Mutating a minibinder against bacterial asparaginase

The target was a bacterial asparaginase, or possibly one domain of it: MAQENVQVPITGKIISVNVKAGDAVQEGDIICILESMKMENPILAPTGGTIAQIGVVADQTVKPGDTIAVIEYE

The starting minibinder was: GHPRARVKSYKVEDDSESAIVEHNGREISIRAYYDYDEGKYEAEPVGDYKVYVQDSDGAITVVLDDEKNGIYYVVFFPDKSVKVYVWRRRDDD

A model of the two together, with the target as the first chain:
């Protein structure tokens, strides 16, 4: 069993969190929406699996490298 | 897993950062530099991408948006490591 650490790529604010721990996701599913530089950045699951944890909440300010979610997969 | 973008090579200098990113067999060369006249980091144009740069929390993030297919984020971290994140837009058409 492997884990994927989905990280913040740019400083901004979390607009919404679209998944929760225990959710199954597929590659390309939206995990959260991150606003930076007046752009909405949908953060997508890089692989299918199960959300093991969520590291952010709506309205949270985040910086590069912060954990958004951990996905457990095959 | 699925193929992902990766940093093929990079160089971090006092006031400039550059990298070559490989994705789907294609290479993208990016460069950001500190513009002393503007007092901020700027990024060199890259093909037809919309290019942005953010200098925050000691990290330099270069954003490449091709408007149709997705967005690349190339992050130069304070520890001098470099990572690329790619998000593909779903096909709307």
């Amino acid at each position: 069993m492997a884990q994927e650490n989905v990280q913040v790529p740019i400083t901004g604010k979390i607009i919404s969190v679209n998944v929760k721990a225990g959710d199954a996701v597929q590659e390309g599913d939206i995990i959260c929406i991150l606003e930076s530089m007046k752009m909405e950045n949908p953060i997508l699951a890089p692989t299918g699996g199960t959300i093991a944890q969520i590291g952010v909440v709506a309205d949270q300010t985040v910086k590069p490298g912060d954990t958004i979610a951990v996905i457990e997969y095959e | 897993g699925h193929p992902r973008a990766r940093v093929k090579s990079y160089k971090v200098e006092d006031d400039s950062e550059s990298a070559i990113v490989e994705h789907n067999g294609r290479e993208i060369s990016i460069r950001a530099y500190y513009d002393y006249d503007e007092g901020k980091y700027e990024a060199e144009p890259v093909g037809d991408y919309k290019v942005y740069v953010q200098d925050s929390d000691g990290a330099i993030t270069v954003v490449l948006d091709d408007e149709k297919n997705g967005i690349y984020y190339v992050v130069f971290f304070p520890d001098k490591s470099v990572k690329v994140y790619v998000w593909r837009r779903r096909d709307d058409d």

All structures and binding outcomes here were computed predictions, and none was measured in an experiment.

Design 1. The starting binder, the first reference, received G to V at position 70 and Y to F at position 85. G70, in strand 7, had no steady target contact; Y85, in strand 8, lay against target Q7 and P9 and hydrogen-bonded to Q7. The pair made predicted binding worse. V70 gained no contact, and F85 kept the packing but lost the bond, a plausible cost of removing the hydroxyl.

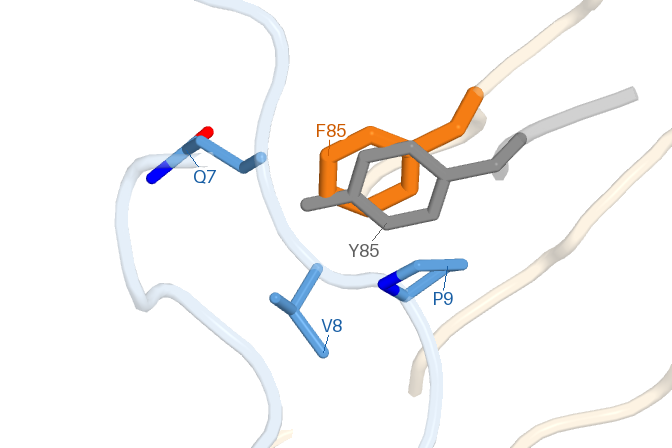
Y to F at position 85, with the old side chain gray, the new one orange and target Q7, V8 and P9 blue. The close-ups each come from a single predicted structure, whose polar contacts are dashed; the text goes by what most predictions agree on, which may be fewer bonds.

Design 2. Y to T at position 73 replaced a strand 7 residue that covered target P9 and I10 and hydrogen-bonded to N41. This was likely a far poorer binder than the reference. It could not be placed confidently on the target; threonine was probably too short to bridge those residues.

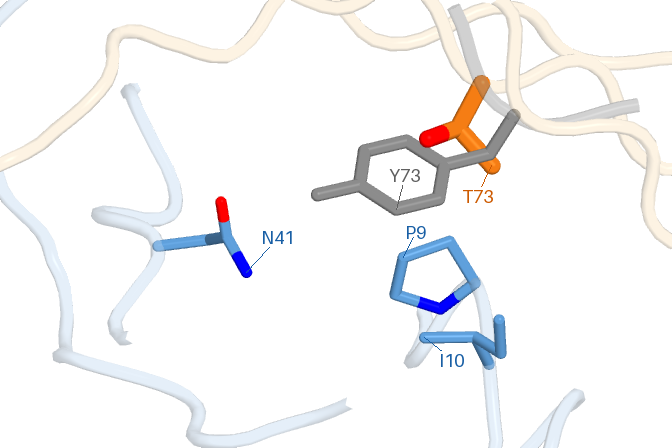
Y to T at position 73, with target P9, I10 and N41.

Design 3. R to H at position 4 accompanied S to N at position 56. Loop residue R4 formed a salt bridge with target E4, and S56, in strand 5, hydrogen-bonded to target T11. The prediction was impaired binding. No reliable bound structure emerged, leaving either mutation a possible cause.

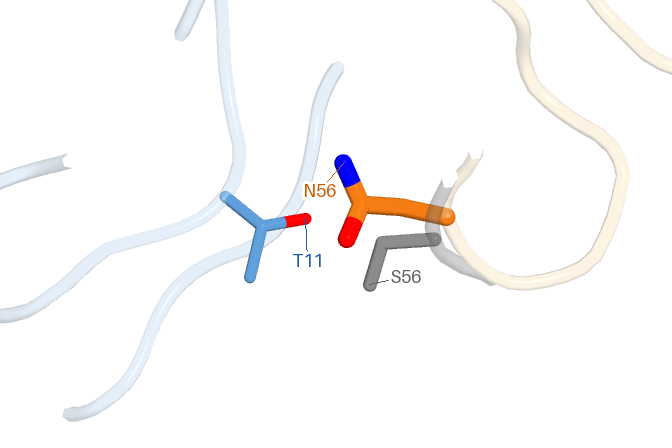
S to N at position 56, with target T11.

Design 4. H to R at position 2 came with Q to I at position 54. Loop residue H2 touched target E27; Q54, in strand 5, rested on target I10 and T11 and hydrogen-bonded to the T11 backbone. Given both, the binder was expected to bind far worse. Its placement was uncertain, but isoleucine's inability to make that bond may have contributed.

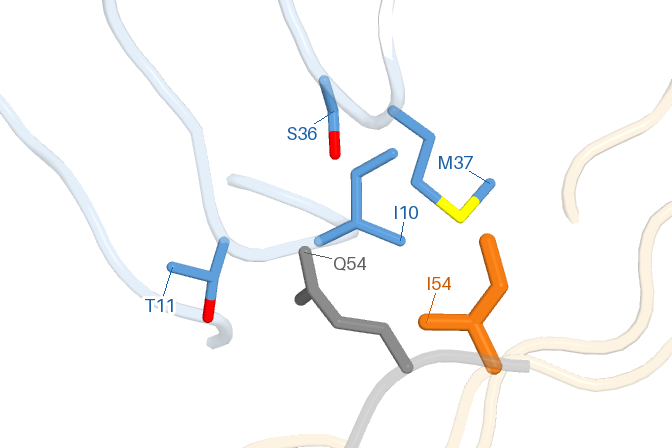
Q to I at position 54, with target I10, T11 and S36.

Design 5. W to Q at position 87 replaced a strand 8 ring lying against target P9, I43 and L44. Modelled binding strengthened, and this became the reference. Q87 still touched I43 and hydrogen-bonded to the L44 backbone, while binder V75 shifted from target P9 to P64. A slimmer, more flexible side chain perhaps fitted better.

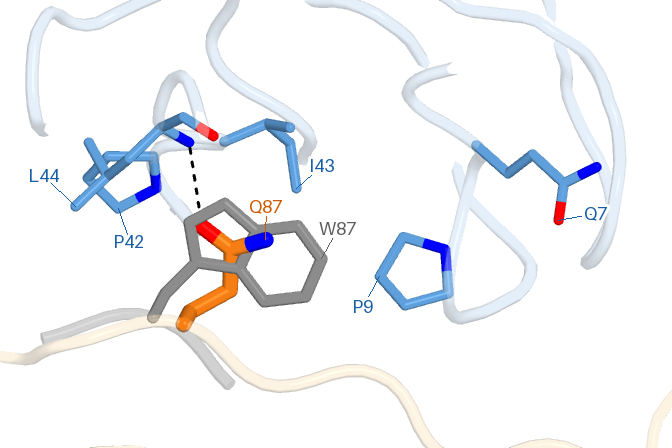
W to Q at position 87, with target P9, I43 and L44.

Design 6. Y replaced F at position 77, whose strand 7 ring sat on target P64 and G65. This made predicted binding far worse. Y77 kept both contacts and added a hydrogen bond to the G65 backbone, so the contacts did not explain the decline.

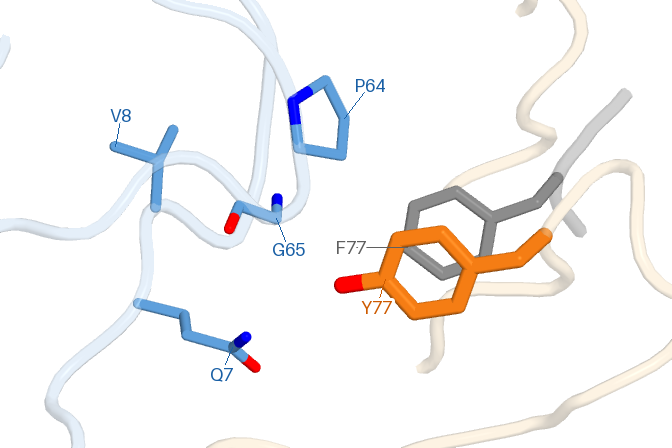
F to Y at position 77, with target P64 and G65.

Design 7. Y to F at position 73 and F to R at position 77 altered the rings meeting target P9, I10 and N41, and P64 and G65, respectively. The result was likely a much poorer binder. F73 lost the N41 hydrogen bond, R77 found no stable partner, and binder R4 lost its salt bridge. Arginine probably suited the nonpolar proline poorly, though neither mutation was isolated.

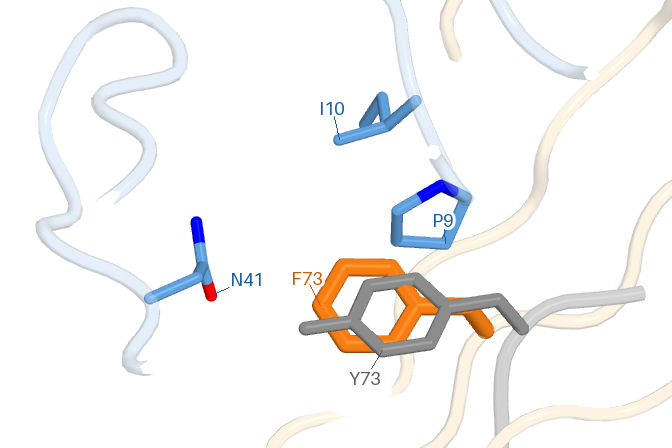
Y to F at position 73, with target P9, I10 and N41.

Design 8. F to V at position 77 was paired with R to Y at position 88. F77 covered target P64 and G65, while loop residue R88 grazed target E27 and L44. The prediction was greatly impaired binding. Y88 only brushed L44, and V77 made no lasting contact, suggesting that valine lacked the necessary reach.

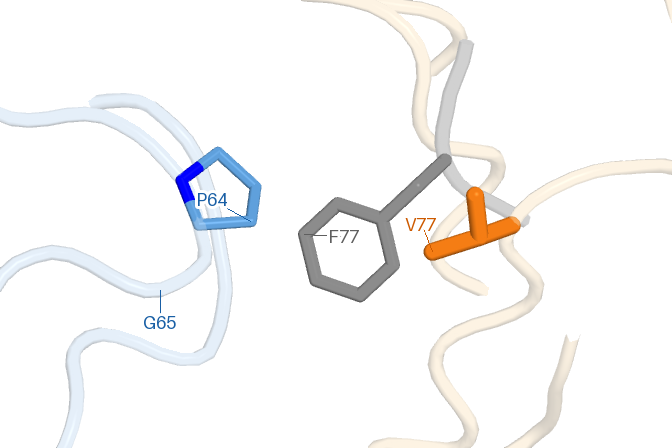
F to V at position 77, with target P64 and G65.

Design 9. Y to F at position 85, this time alone, removed the hydroxyl that bonded to target Q7. The binder was expected to bind worse. F85 still lay against target Q7 and P9, which pointed to the hydrogen bond itself as useful.

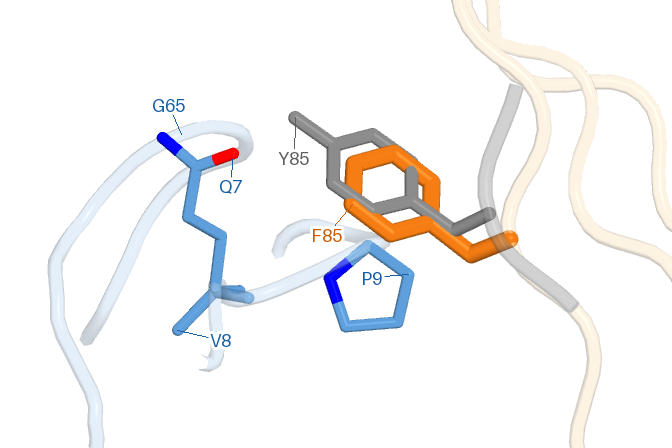
Y to F at position 85, with target Q7, P9 and G65.

Design 10. R to P at position 90 changed a loop residue without a consistent target partner. Modelled binding stayed about the same, and the reference was kept. Proline found no partner either, so this position probably contributed little.

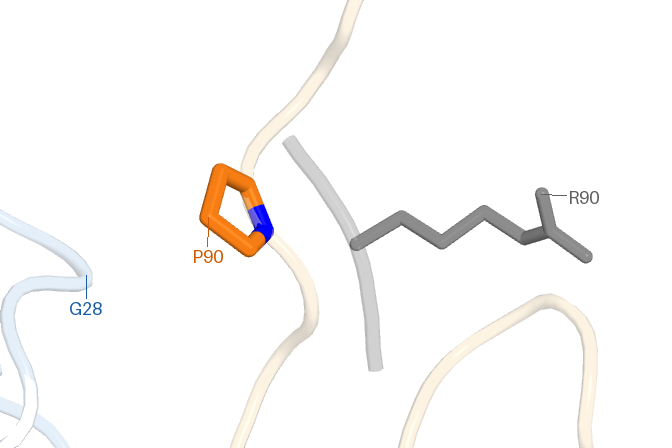
R to P at position 90, with target G28.

Design 11. P to H at position 3 joined Y to L at position 85. Loop residue P3 had no stable target contact, whereas Y85 engaged target Q7 and P9. Together they made predicted binding worse. H3 hydrogen-bonded to target E27 and touched G28 and L44; L85 met target P9 and I43 but left Q7. Losing Q7, along with binder Q54's bond to target S36, may have outweighed the gains.

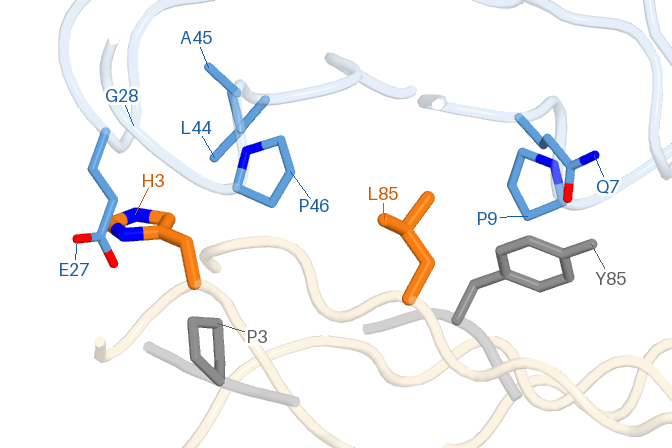
Y to L at position 85 and P to H at position 3, with target Q7, P9, E27 and L44.

Design 12. P to A at position 45 came with S to A at position 56. P45, in strand 4, made no steady target contact, and S56 hydrogen-bonded to target T11. This was likely a better binder, and it became the reference. A56 still touched T11 without the bond, which therefore seemed dispensable. The contacts did not explain the gain or show which mutation supplied it.

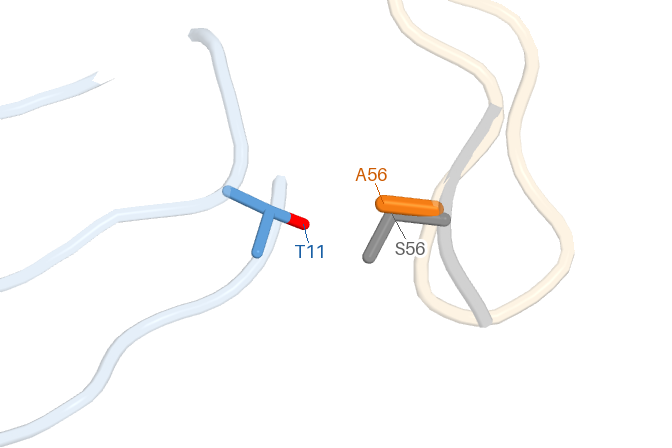
S to A at position 56, with target T11.

Design 13. Q to E at position 54 accompanied R to E at position 90. Q54 lay on target I10 and T11, bonding to the T11 backbone and to S36; R90 now skimmed target E27. The prediction was severely impaired binding. E54 retained only I10, and E90 put negative charge beside E27. Both that repulsion and the loss of glutamine's hydrogen-bond donor may have mattered.

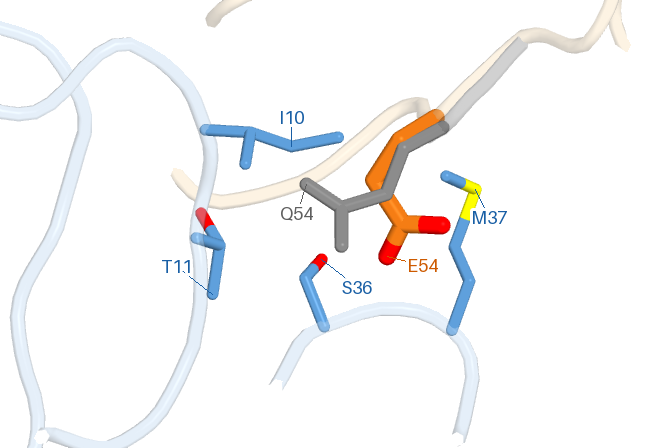
Q to E at position 54, with target I10, T11 and S36.

Design 14. Q to M at position 87 replaced the glutamine that touched target I43 and bonded to the L44 backbone. The binder was expected to bind better and became the reference. M87 gave up the bond but packed against both residues, while binder Y52 and V75 gained contact with target M39 and P9, respectively. Methionine plausibly matched this hydrophobic patch without tryptophan's rigid bulk.

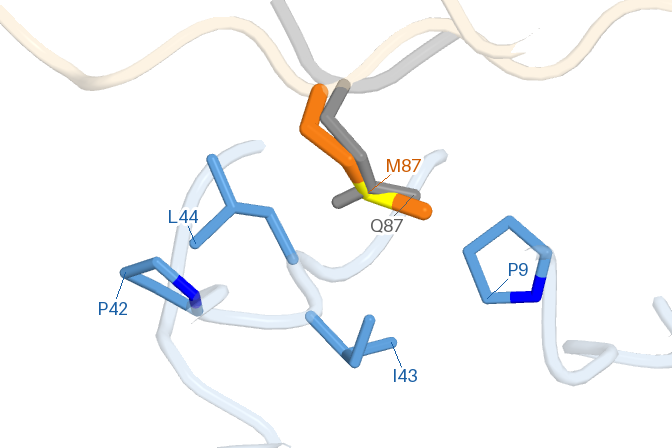
Q to M at position 87, with target P9, I43 and L44.

Design 15. Q to A at position 54 was combined with D to E at position 57. Q54 engaged target I10, T11 and S36; loop residue D57 hydrogen-bonded to target T11 and touched K63. Modelled binding weakened sharply. A54 kept only I10, and E57 scarcely reached K63. Dismantling the hydrogen bonds around T11 was a likely cause.

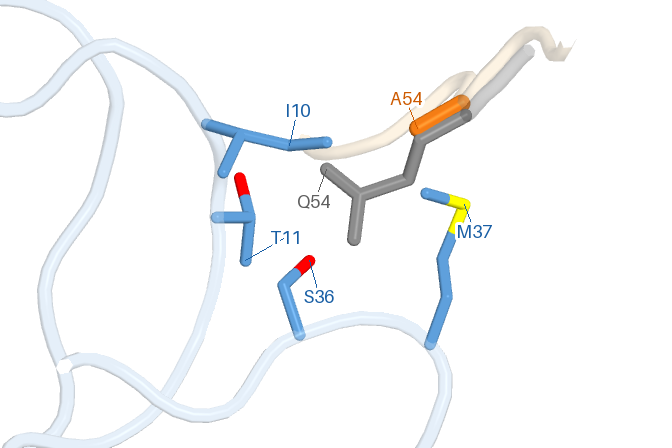
Q to A at position 54, with target I10, T11 and S36.

Design 16. Q to Y at position 54 replaced the amide linking target T11 and S36. This made predicted binding far worse. No dependable bound arrangement emerged; a large ring presumably could not reproduce glutamine's hydrogen bonds.

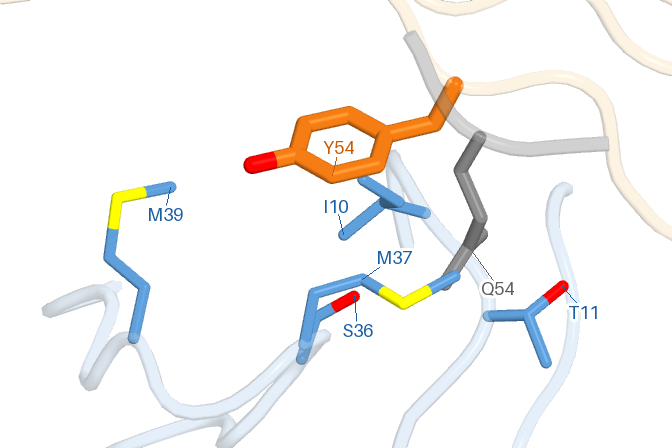
Q to Y at position 54, with target I10, T11, S36 and M37.

Design 14 was the best overall and was predicted to bind far better than the start. It carried P to A at position 45, S to A at position 56 and W to M at position 87: GHPRARVKSYKVEDDSESAIVEHNGREISIRAYYDYDEGKYEAEAVGDYKVYVQDADGAITVVLDDEKNGIYYVVFFPDKSVKVYVMRRRDDD

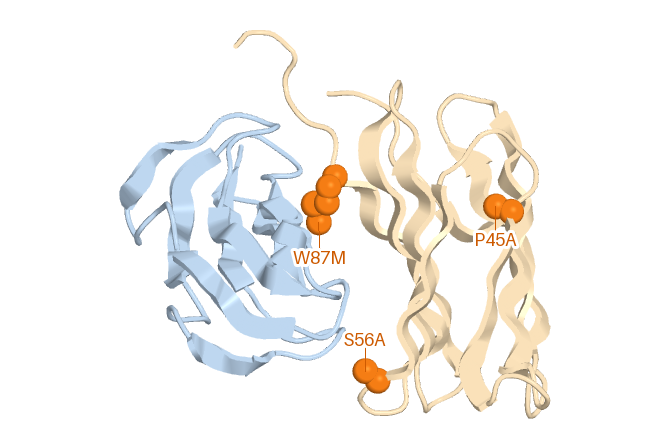
The final complex, with the target pale blue, the binder pale orange and side chains differing from the start as orange spheres.

The predictions favored a binder that covered the target's nonpolar patches while keeping particular hydrogen bonds. They preferred glutamine at position 54 for target T11 and S36, tyrosine at 73 for P9, I10 and N41, and tyrosine at 85 for Q7. Phenylalanine at 77 suited target P64 and G65, and flexible, hydrophobic methionine at 87 suited I43 and L44. Small alanine at 56 was favored, though tested only alongside alanine at 45. Every design that replaced binder Q54, Y73, F77 or Y85 was predicted to bind worse, even one that merely added a hydroxyl at 77. Negative charge near target E27 also looked worth avoiding, although it was never tested alone.